# Substitutions in a nanobody designed against a Halarcobacter protein

The target was the regulator of ribonuclease activity B domain-containing protein from Halarcobacter, possibly a single domain of it.

Target sequence: MEKNIKKFFNETAKENNLNLNNKLSWGFYFSHKQSDNLQEAKNLLDPNRYSSSEIIFENKTYYLCVEEISVHNVDSLYNRCKEFQTLAEKLHINSFDGFDVEEIAVS

Starting nanobody, numbered sequentially along the chain: DVQLVESGGGSVQAGGSLRLSCAASGKTSRIFMMGWFRQAPGKEREGVAAGNKLSGDTYYADSVKGRFTVSLDNAENTVYLQMNSLKPEDTALYYCAAGVPVNFPFDKPFLYKYWGQGTQVTVSS

Predicted starting complex, target first:
Amino acid sequence: MEKNIKKFFNETAKENNLNLNNKLSWGFYFSHKQSDNLQEAKNLLDPNRYSSSEIIFENKTYYLCVEEISVHNVDSLYNRCKEFQTLAEKLHINSFDGFDVEEIAVS
Amino acid sequence: DVQLVESGGGSVQAGGSLRLSCAASGKTSRIFMMGWFRQAPGKEREGVAAGNKLSGDTYYADSVKGRFTVSLDNAENTVYLQMNSLKPEDTALYYCAAGVPVNFPFDKPFLYKYWGQGTQVTVSS
Repeated sequence: MEKNIKKFFNETAKENNLNLNNKLSWGFYFSHKQSDNLQEAKNLLDPNRYSSSEIIFENKTYYLCVEEISVHNVDSLYNRCKEFQTLAEKLHINSFDGFDVEEIAVS
Repeated sequence: DVQLVESGGGSVQAGGSLRLSCAASGKTSRIFMMGWFRQAPGKEREGVAAGNKLSGDTYYADSVKGRFTVSLDNAENTVYLQMNSLKPEDTALYYCAAGVPVNFPFDKPFLYKYWGQGTQVTVSS
């Protein structure tokens, strides 16, 4: 996990397509065969930290999609991912699937 | 934004080989996972094989392991699928898929943001 996060930051800095010093939309994903365990995770999320959380059903799998609008570095992102991996293990969720990132839309 | 173009599909006898290609164009600097899915008529789309640009790791469905090889050409933003020892049950529409995400399971279609139109592979007995 940490090795891939370090590589992500290194490759993203090279490409200059995404300014990692800005607030960005960080997405975190869980998957499970049932919605109940995901709803329990969703209920435990700090509403002051996460801008949205949503449970979606697609292709016979449930996903919890969590959005954090923030700045991350290697250490803070690793710690966030580790928190979510621990949460998934505690709640017997099949998988913490990892993260992605997008620029925040400006209208 | 990102466009994926598959090629290399066709018809072959059982035991034969095919090589699929998928070239990515557009905003490709954020693509870190590229892979192949397939869908036979009346069945769900299933993951076949994928590569992670960051780790260099490759992933395979059990049904193709040892017969198929996925490879990435990062300089050309292209993923290949070498399919050997083809069987009639490999007959399907093969889709290229690409994603920004890191650490994702390779076989969950929801987690891929970009998709090609598909290329048909037909294996006759």

All structures and binding effects described here were predicted, and none of the binders was made or tested.

## 1. Position 101

Changing proline 101 to valine in the binder's CDR3 improved predicted binding. Proline had only grazed the target's Phe99 and Asp100, whereas valine packed against both, as well as Tyr29 and Gly98. This fuller cover of the target's strands probably outweighed a lost hydrogen bond between binder Asn103 and target Asn4. The variant became the current lead.

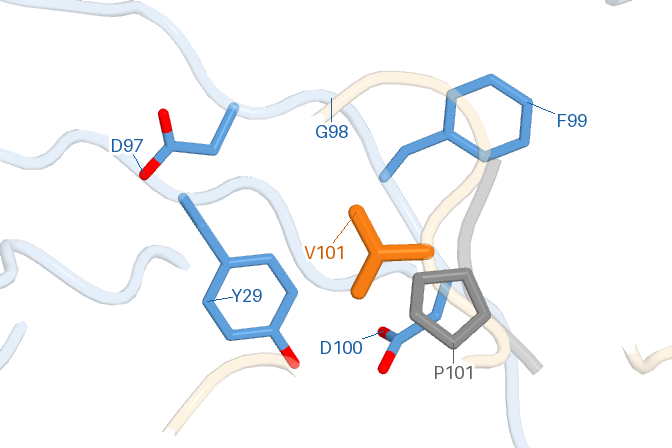
Proline 101 (gray) to valine (orange), with target Tyr29 and Asp97 through Asp100 in blue. Throughout, dashed lines are the polar contacts of just the one model drawn; some don't hold up in repeat predictions, and the text doesn't count them.

## 2. Position 29

Substituting serine 29 to glycine in CDR1 left predicted binding essentially unchanged. Serine's hydrogen bond to target Glu15 gave way to marginal contact with Glu15 and Asn16, suggesting that the bond contributed little. Serine was retained.

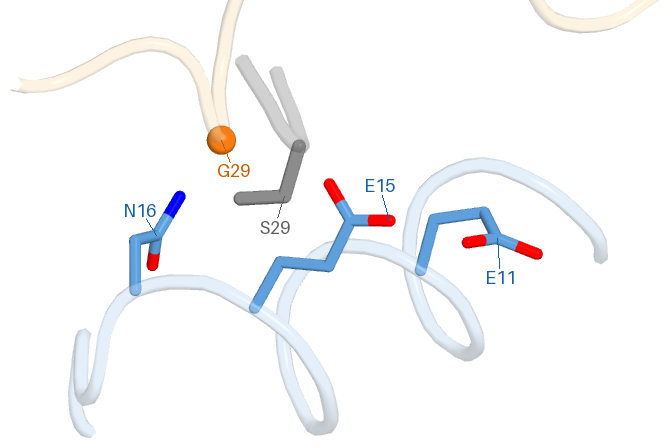
Serine 29 to glycine, with target Glu11, Glu15 and Asn16.

## 3. Position 110

The modelled interface deteriorated on changing phenylalanine 110 to leucine in CDR3. The ring had spanned the target's Tyr29, Ile56, Glu58, Tyr63 and Cys65, but leucine reached only Glu58 and Tyr63. It was apparently too small for this largely hydrophobic patch and was discarded.

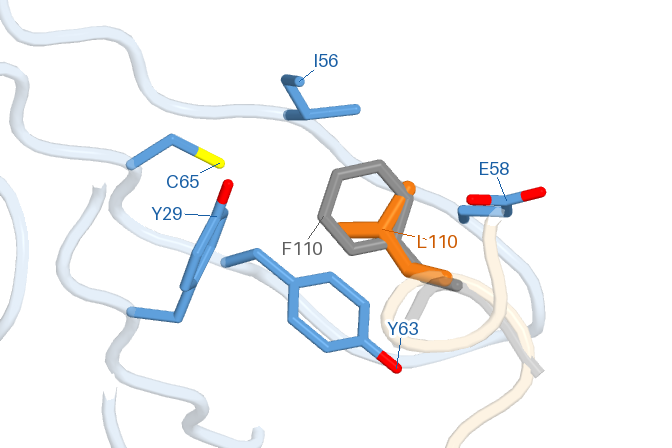
Phenylalanine 110 to leucine, with target Tyr29, Ile56, Glu58, Tyr63 and Cys65.

## 4. Position 29

With serine 29 to asparagine, the binder was predicted to bind about as tightly as the current lead. Asparagine kept the hydrogen bond to target Glu15 and also packed against it. Elsewhere, binder Asn103 regained its bond to target Asn4 and binder Lys108 met target Ser31. These additions brought no evident benefit, and the lead stood.

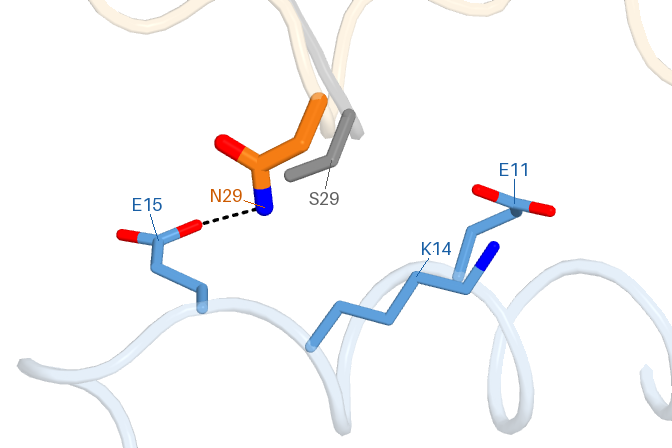
Serine 29 to asparagine, with target Glu11, Lys14 and Glu15.

## 5. Position 29

The substitution of serine 29 to tyrosine was expected to hurt binding and was dropped. Tyrosine gave up the bond to target Glu15 and lay against target Asn17 and Leu18. Since glycine had lost that bond harmlessly, the ring's bulk was the likelier problem.

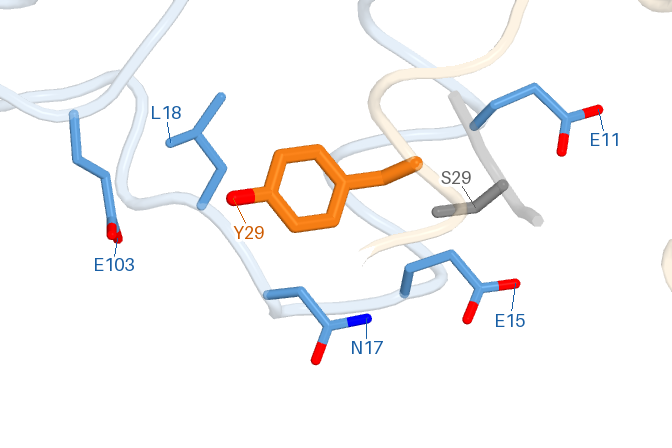
Serine 29 to tyrosine, with target Glu15, Asn17 and Leu18.

## 6. Position 110

Changing phenylalanine 110 to threonine reduced predicted binding. Threonine formed a hydrogen bond to target Glu58 and still touched Tyr63, but lost the target's Tyr29, Ile56 and Cys65. As with leucine, the loss of broad packing seemed decisive, and phenylalanine stayed.

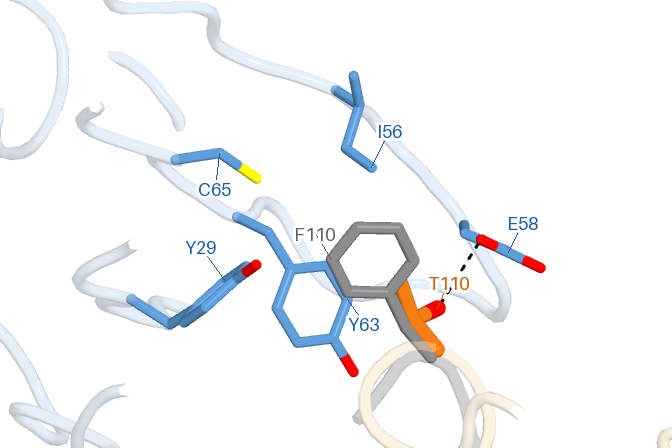
Phenylalanine 110 to threonine, with target Tyr29, Ile56, Glu58, Tyr63 and Cys65.

## 7. Position 103

After changing asparagine 103 to glycine in CDR3, the binder was predicted to bind more tightly. Asparagine had only brushed the target's Met1, Asp97 and Gly98, and glycine remained just as loosely placed beside the last two. Binder Phe104 also stopped packing against Asp97. The contacts did not explain the gain, although glycine may have eased the loop's backbone geometry. This design became the current lead.

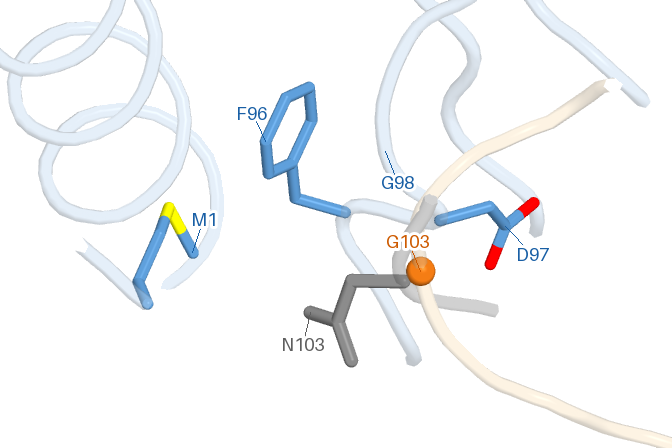
Asparagine 103 to glycine, with target Met1, Asp97 and Gly98.

## 8. Position 54

Predicted binding was reduced by changing leucine 54 to histidine in CDR2. Leucine had packed against Asn4, Lys7 and Phe8 on a target helix. Histidine kept the packing and backbone hydrogen bond with Lys7 but traded the other two residues for Glu11. Binder Phe32 also left Phe8, and binder Phe110 left target Tyr29. New hydrogen bonds from binder Arg30 and Arg45 apparently could not offset the lost hydrophobic contact, so leucine was kept.

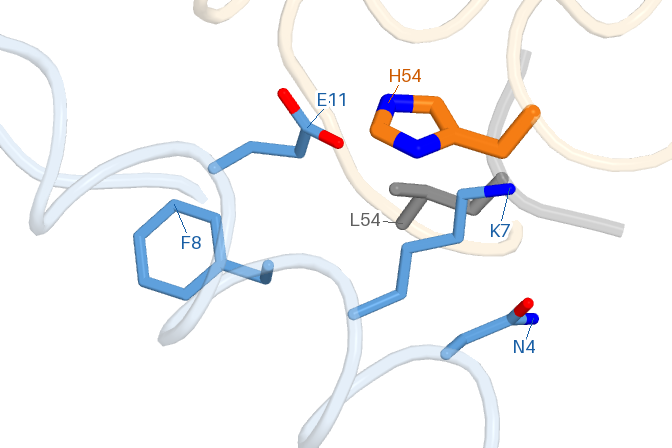
Leucine 54 to histidine, with target Asn4, Lys7, Phe8 and Glu11.

## 9. Positions 100 and 111

Two CDR3 substitutions made together, valine 100 to threonine and leucine 111 to tyrosine, greatly improved the modelled interface. Tyrosine preserved leucine's packing against target Tyr29 and Asp97, added Tyr63 and formed a hydrogen bond to Asp97. Threonine barely reached target Asp100, against which valine had packed. Binder Glu44 lost contact with target Lys60, as did binder Phe110 with target Cys65.

A ring bearing a hydroxyl plausibly suited this mix of aromatic and acidic neighbors, but neither substitution was tried alone, so the credit could not be divided. Both entered the current lead.

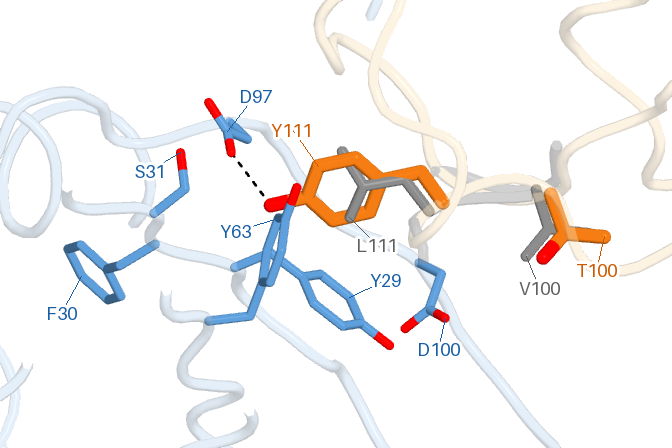
Valine 100 to threonine and leucine 111 to tyrosine, with target Tyr29, Tyr63, Asp97 and Asp100.

## 10. Position 32

A binder with phenylalanine 32 to lysine in CDR1 was predicted to bind more weakly. Lysine still lay against target Phe8 and added a salt bridge to Glu15, but its flexible chain was probably a poorer partner for the Phe8 ring. Despite small contact gains in CDR3, binder Leu54 lost its bond to target Lys7 and binder Phe110 left target Tyr29. The change was not kept.

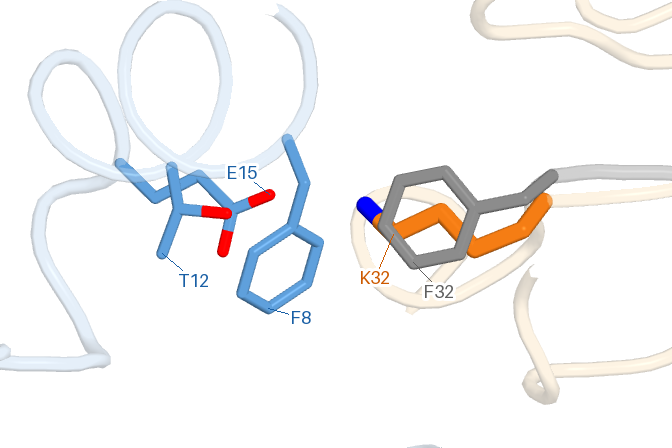
Phenylalanine 32 to lysine, with target Phe8, Thr12 and Glu15.

## 11. Position 33

The modelled interface deteriorated with methionine 33 to leucine in CDR1, and methionine was retained. Neither residue touched the target consistently, so the contacts offered no explanation. Methionine may have supported the binding loops from within the nanobody.

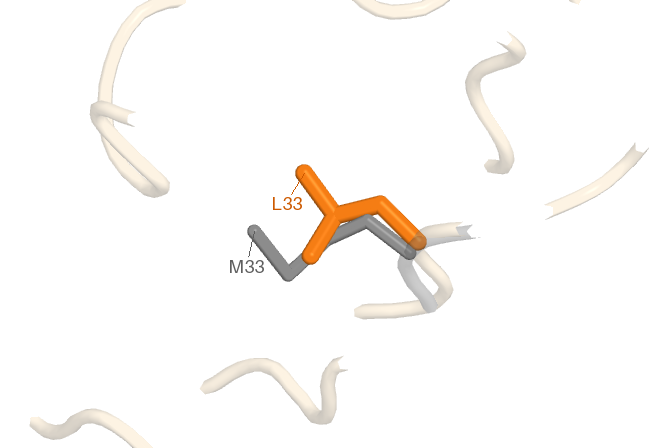
Methionine 33 to leucine, with no target residue near enough to be drawn.

## 12. Position 104

Trimming phenylalanine 104 to alanine in CDR3 was expected to help binding, and the variant became the current lead. Both residues made the same backbone-to-backbone hydrogen bond with target Asp97. The ring was evidently dispensable, though the contacts did not show why its removal was favorable.

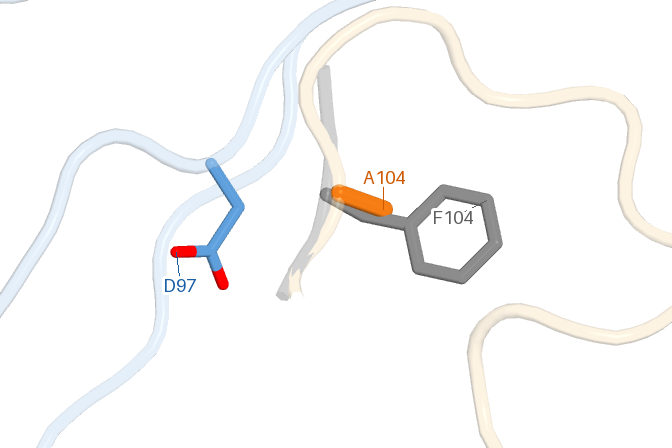
Phenylalanine 104 to alanine, with target Asp97.

## 13. Position 54

Changing leucine 54 to tyrosine made no clear difference to predicted binding. Tyrosine lost the backbone bond to target Lys7 but kept the packing against Lys7 and Phe8 and added Asn4. Binder Val102 also reached Asn4, while binder Phe32 left Phe8. Unlike histidine, tyrosine still covered Phe8, which may explain why it was tolerated. Leucine remained.

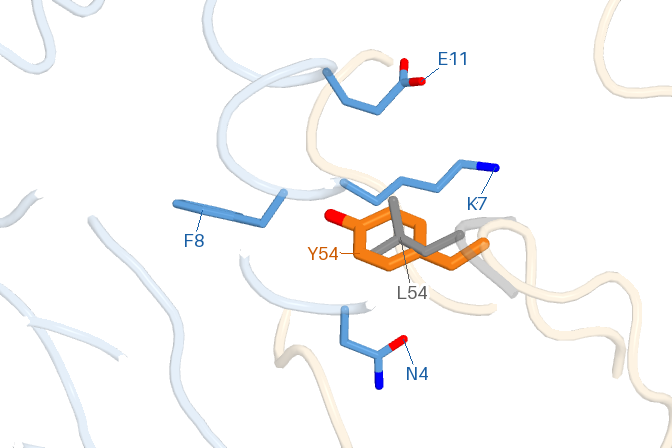
Leucine 54 to tyrosine, with target Asn4, Lys7, Phe8 and Glu11.

## 14. Position 54

With leucine 54 to glutamate, predicted binding fell, and the variant was set aside. Glutamate left target Lys7 and Phe8 for Glu11 and came close to the like charge of Glu15. Binder Ser29 lost its bond to Glu15, and binder Arg30 lost its salt bridges to target Glu15 and Glu102. Charge repulsion probably compounded the loss of hydrophobic packing.

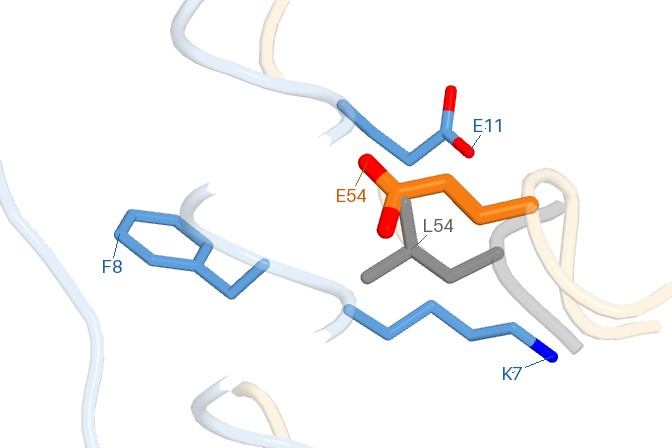
Leucine 54 to glutamate, with the old binder laid onto the new pose beside target Lys7, Phe8 and Glu11.

## 15. Position 30

Substituting arginine 30 to tyrosine in CDR1 weakened predicted binding. Arginine had formed salt bridges with the target's Glu15, Glu102 and Glu103, hydrogen-bonded to the backbone of target Val101, and packed against Thr12 and Leu18. Tyrosine kept only Leu18, while binder Ser29 and Val102 lost target Glu15 and Phe8, respectively. A neutral ring seemed ill suited to this acidic cluster, and arginine stayed.

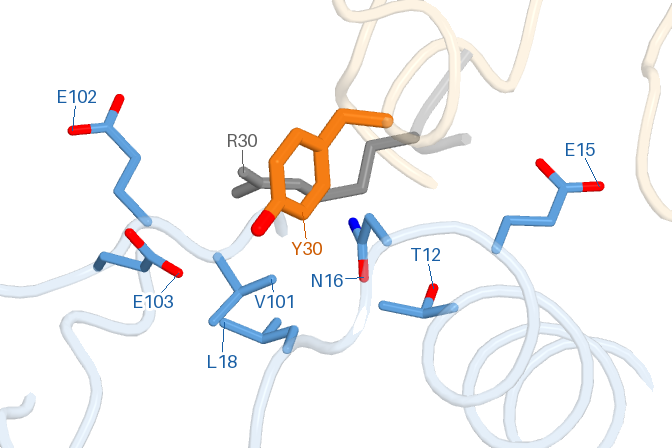
Arginine 30 to tyrosine, with target Thr12, Glu15, Leu18 and Val101 through Glu103.

## 16. Position 103

Changing glycine 103 to serine was expected to hurt binding. Where glycine had only skimmed target Asp97, serine packed against Met1 and hydrogen-bonded to Asn4. Binder Ser29 and Leu54 gained contacts too, but binder Arg30 lost its links to target Glu15, Val101 and Glu102. Like asparagine, serine may have constrained the loop unfavorably, and glycine was retained.

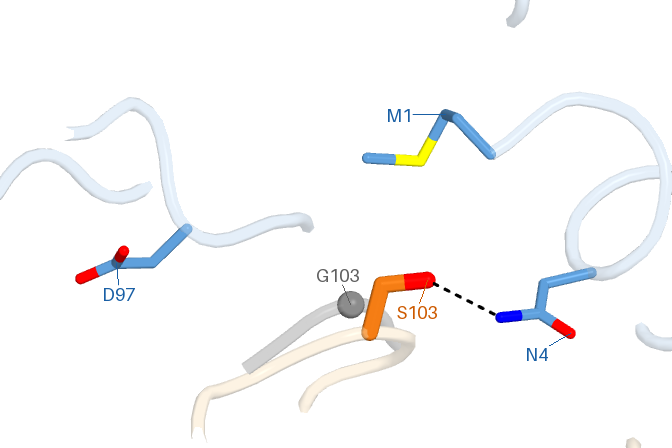
Glycine 103 to serine, with target Met1, Asn4 and Asp97.

## 17. Position 108

Predicted binding was about the same after changing lysine 108 to histidine in CDR3. Lysine had hardly engaged target Thr61 and Tyr63, whereas histidine both packed against Tyr63 and hydrogen-bonded to it. The added contact appeared to matter little, and the current lead was kept.

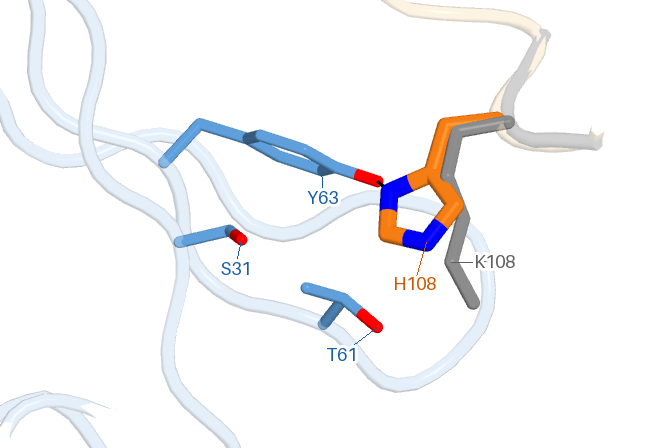
Lysine 108 to histidine, with target Ser31, Thr61 and Tyr63.

## 18. Position 30

The modelled interface deteriorated with arginine 30 to valine, which was not adopted. Valine made no lasting contact with the target, forfeiting all of arginine's interactions, and binder Ser29 again lost its bond to target Glu15. Together with the tyrosine result, this suggested that the site needed a long, positively charged side chain.

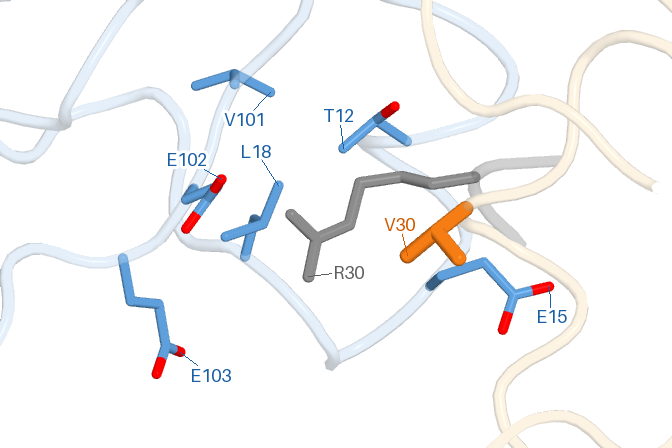
Arginine 30 to valine, with target Thr12, Glu15, Leu18 and Val101 through Glu103.

## Final design and target preferences

The best design came from step 12 and was predicted to bind far more tightly than the starting nanobody, with a confidently modelled interface. Its substitutions, all in CDR3, were Thr100, Val101, Gly103, Ala104 and Tyr111.

Final sequence: DVQLVESGGGSVQAGGSLRLSCAASGKTSRIFMMGWFRQAPGKEREGVAAGNKLSGDTYYADSVKGRFTVSLDNAENTVYLQMNSLKPEDTALYYCAAGTVVGAPFDKPFYYKYWGQGTQVTVSS

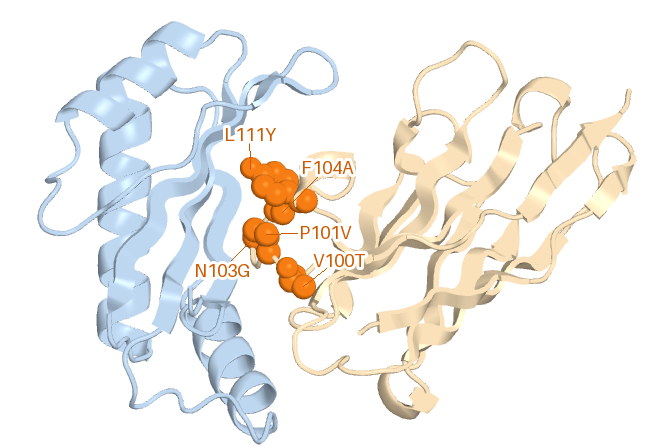
The final complex, with the target pale blue, the binder pale orange and the substituted side chains as orange spheres.

Against the target's strands, the predictions favored valine at binder position 101 and a large aromatic ring at 110, both reaching target Tyr29. Tyrosine at 111, bonded to target Asp97, was favored in combination with threonine at 100. Binder Val102 and Ala104 held target Phe99 and Asp97 through backbone hydrogen bonds, and the loop did best with glycine at 103 and alanine at 104.

Around the helical Phe8 of the target, the predictions favored phenylalanine at binder position 32 and leucine or tyrosine at 54. The target's Glu15, Glu102 and Glu103 were best met by arginine at 30, with binder Lys113 also pairing with Glu102.

The predictions disfavored smaller side chains at binder position 110, neutral ones at 30, lysine at 32, histidine or glutamate at 54, a bulky ring at 29 and leucine in place of Met33. New polar contacts did not compensate where they came at the cost of hydrophobic packing or the salt bridges of Arg30.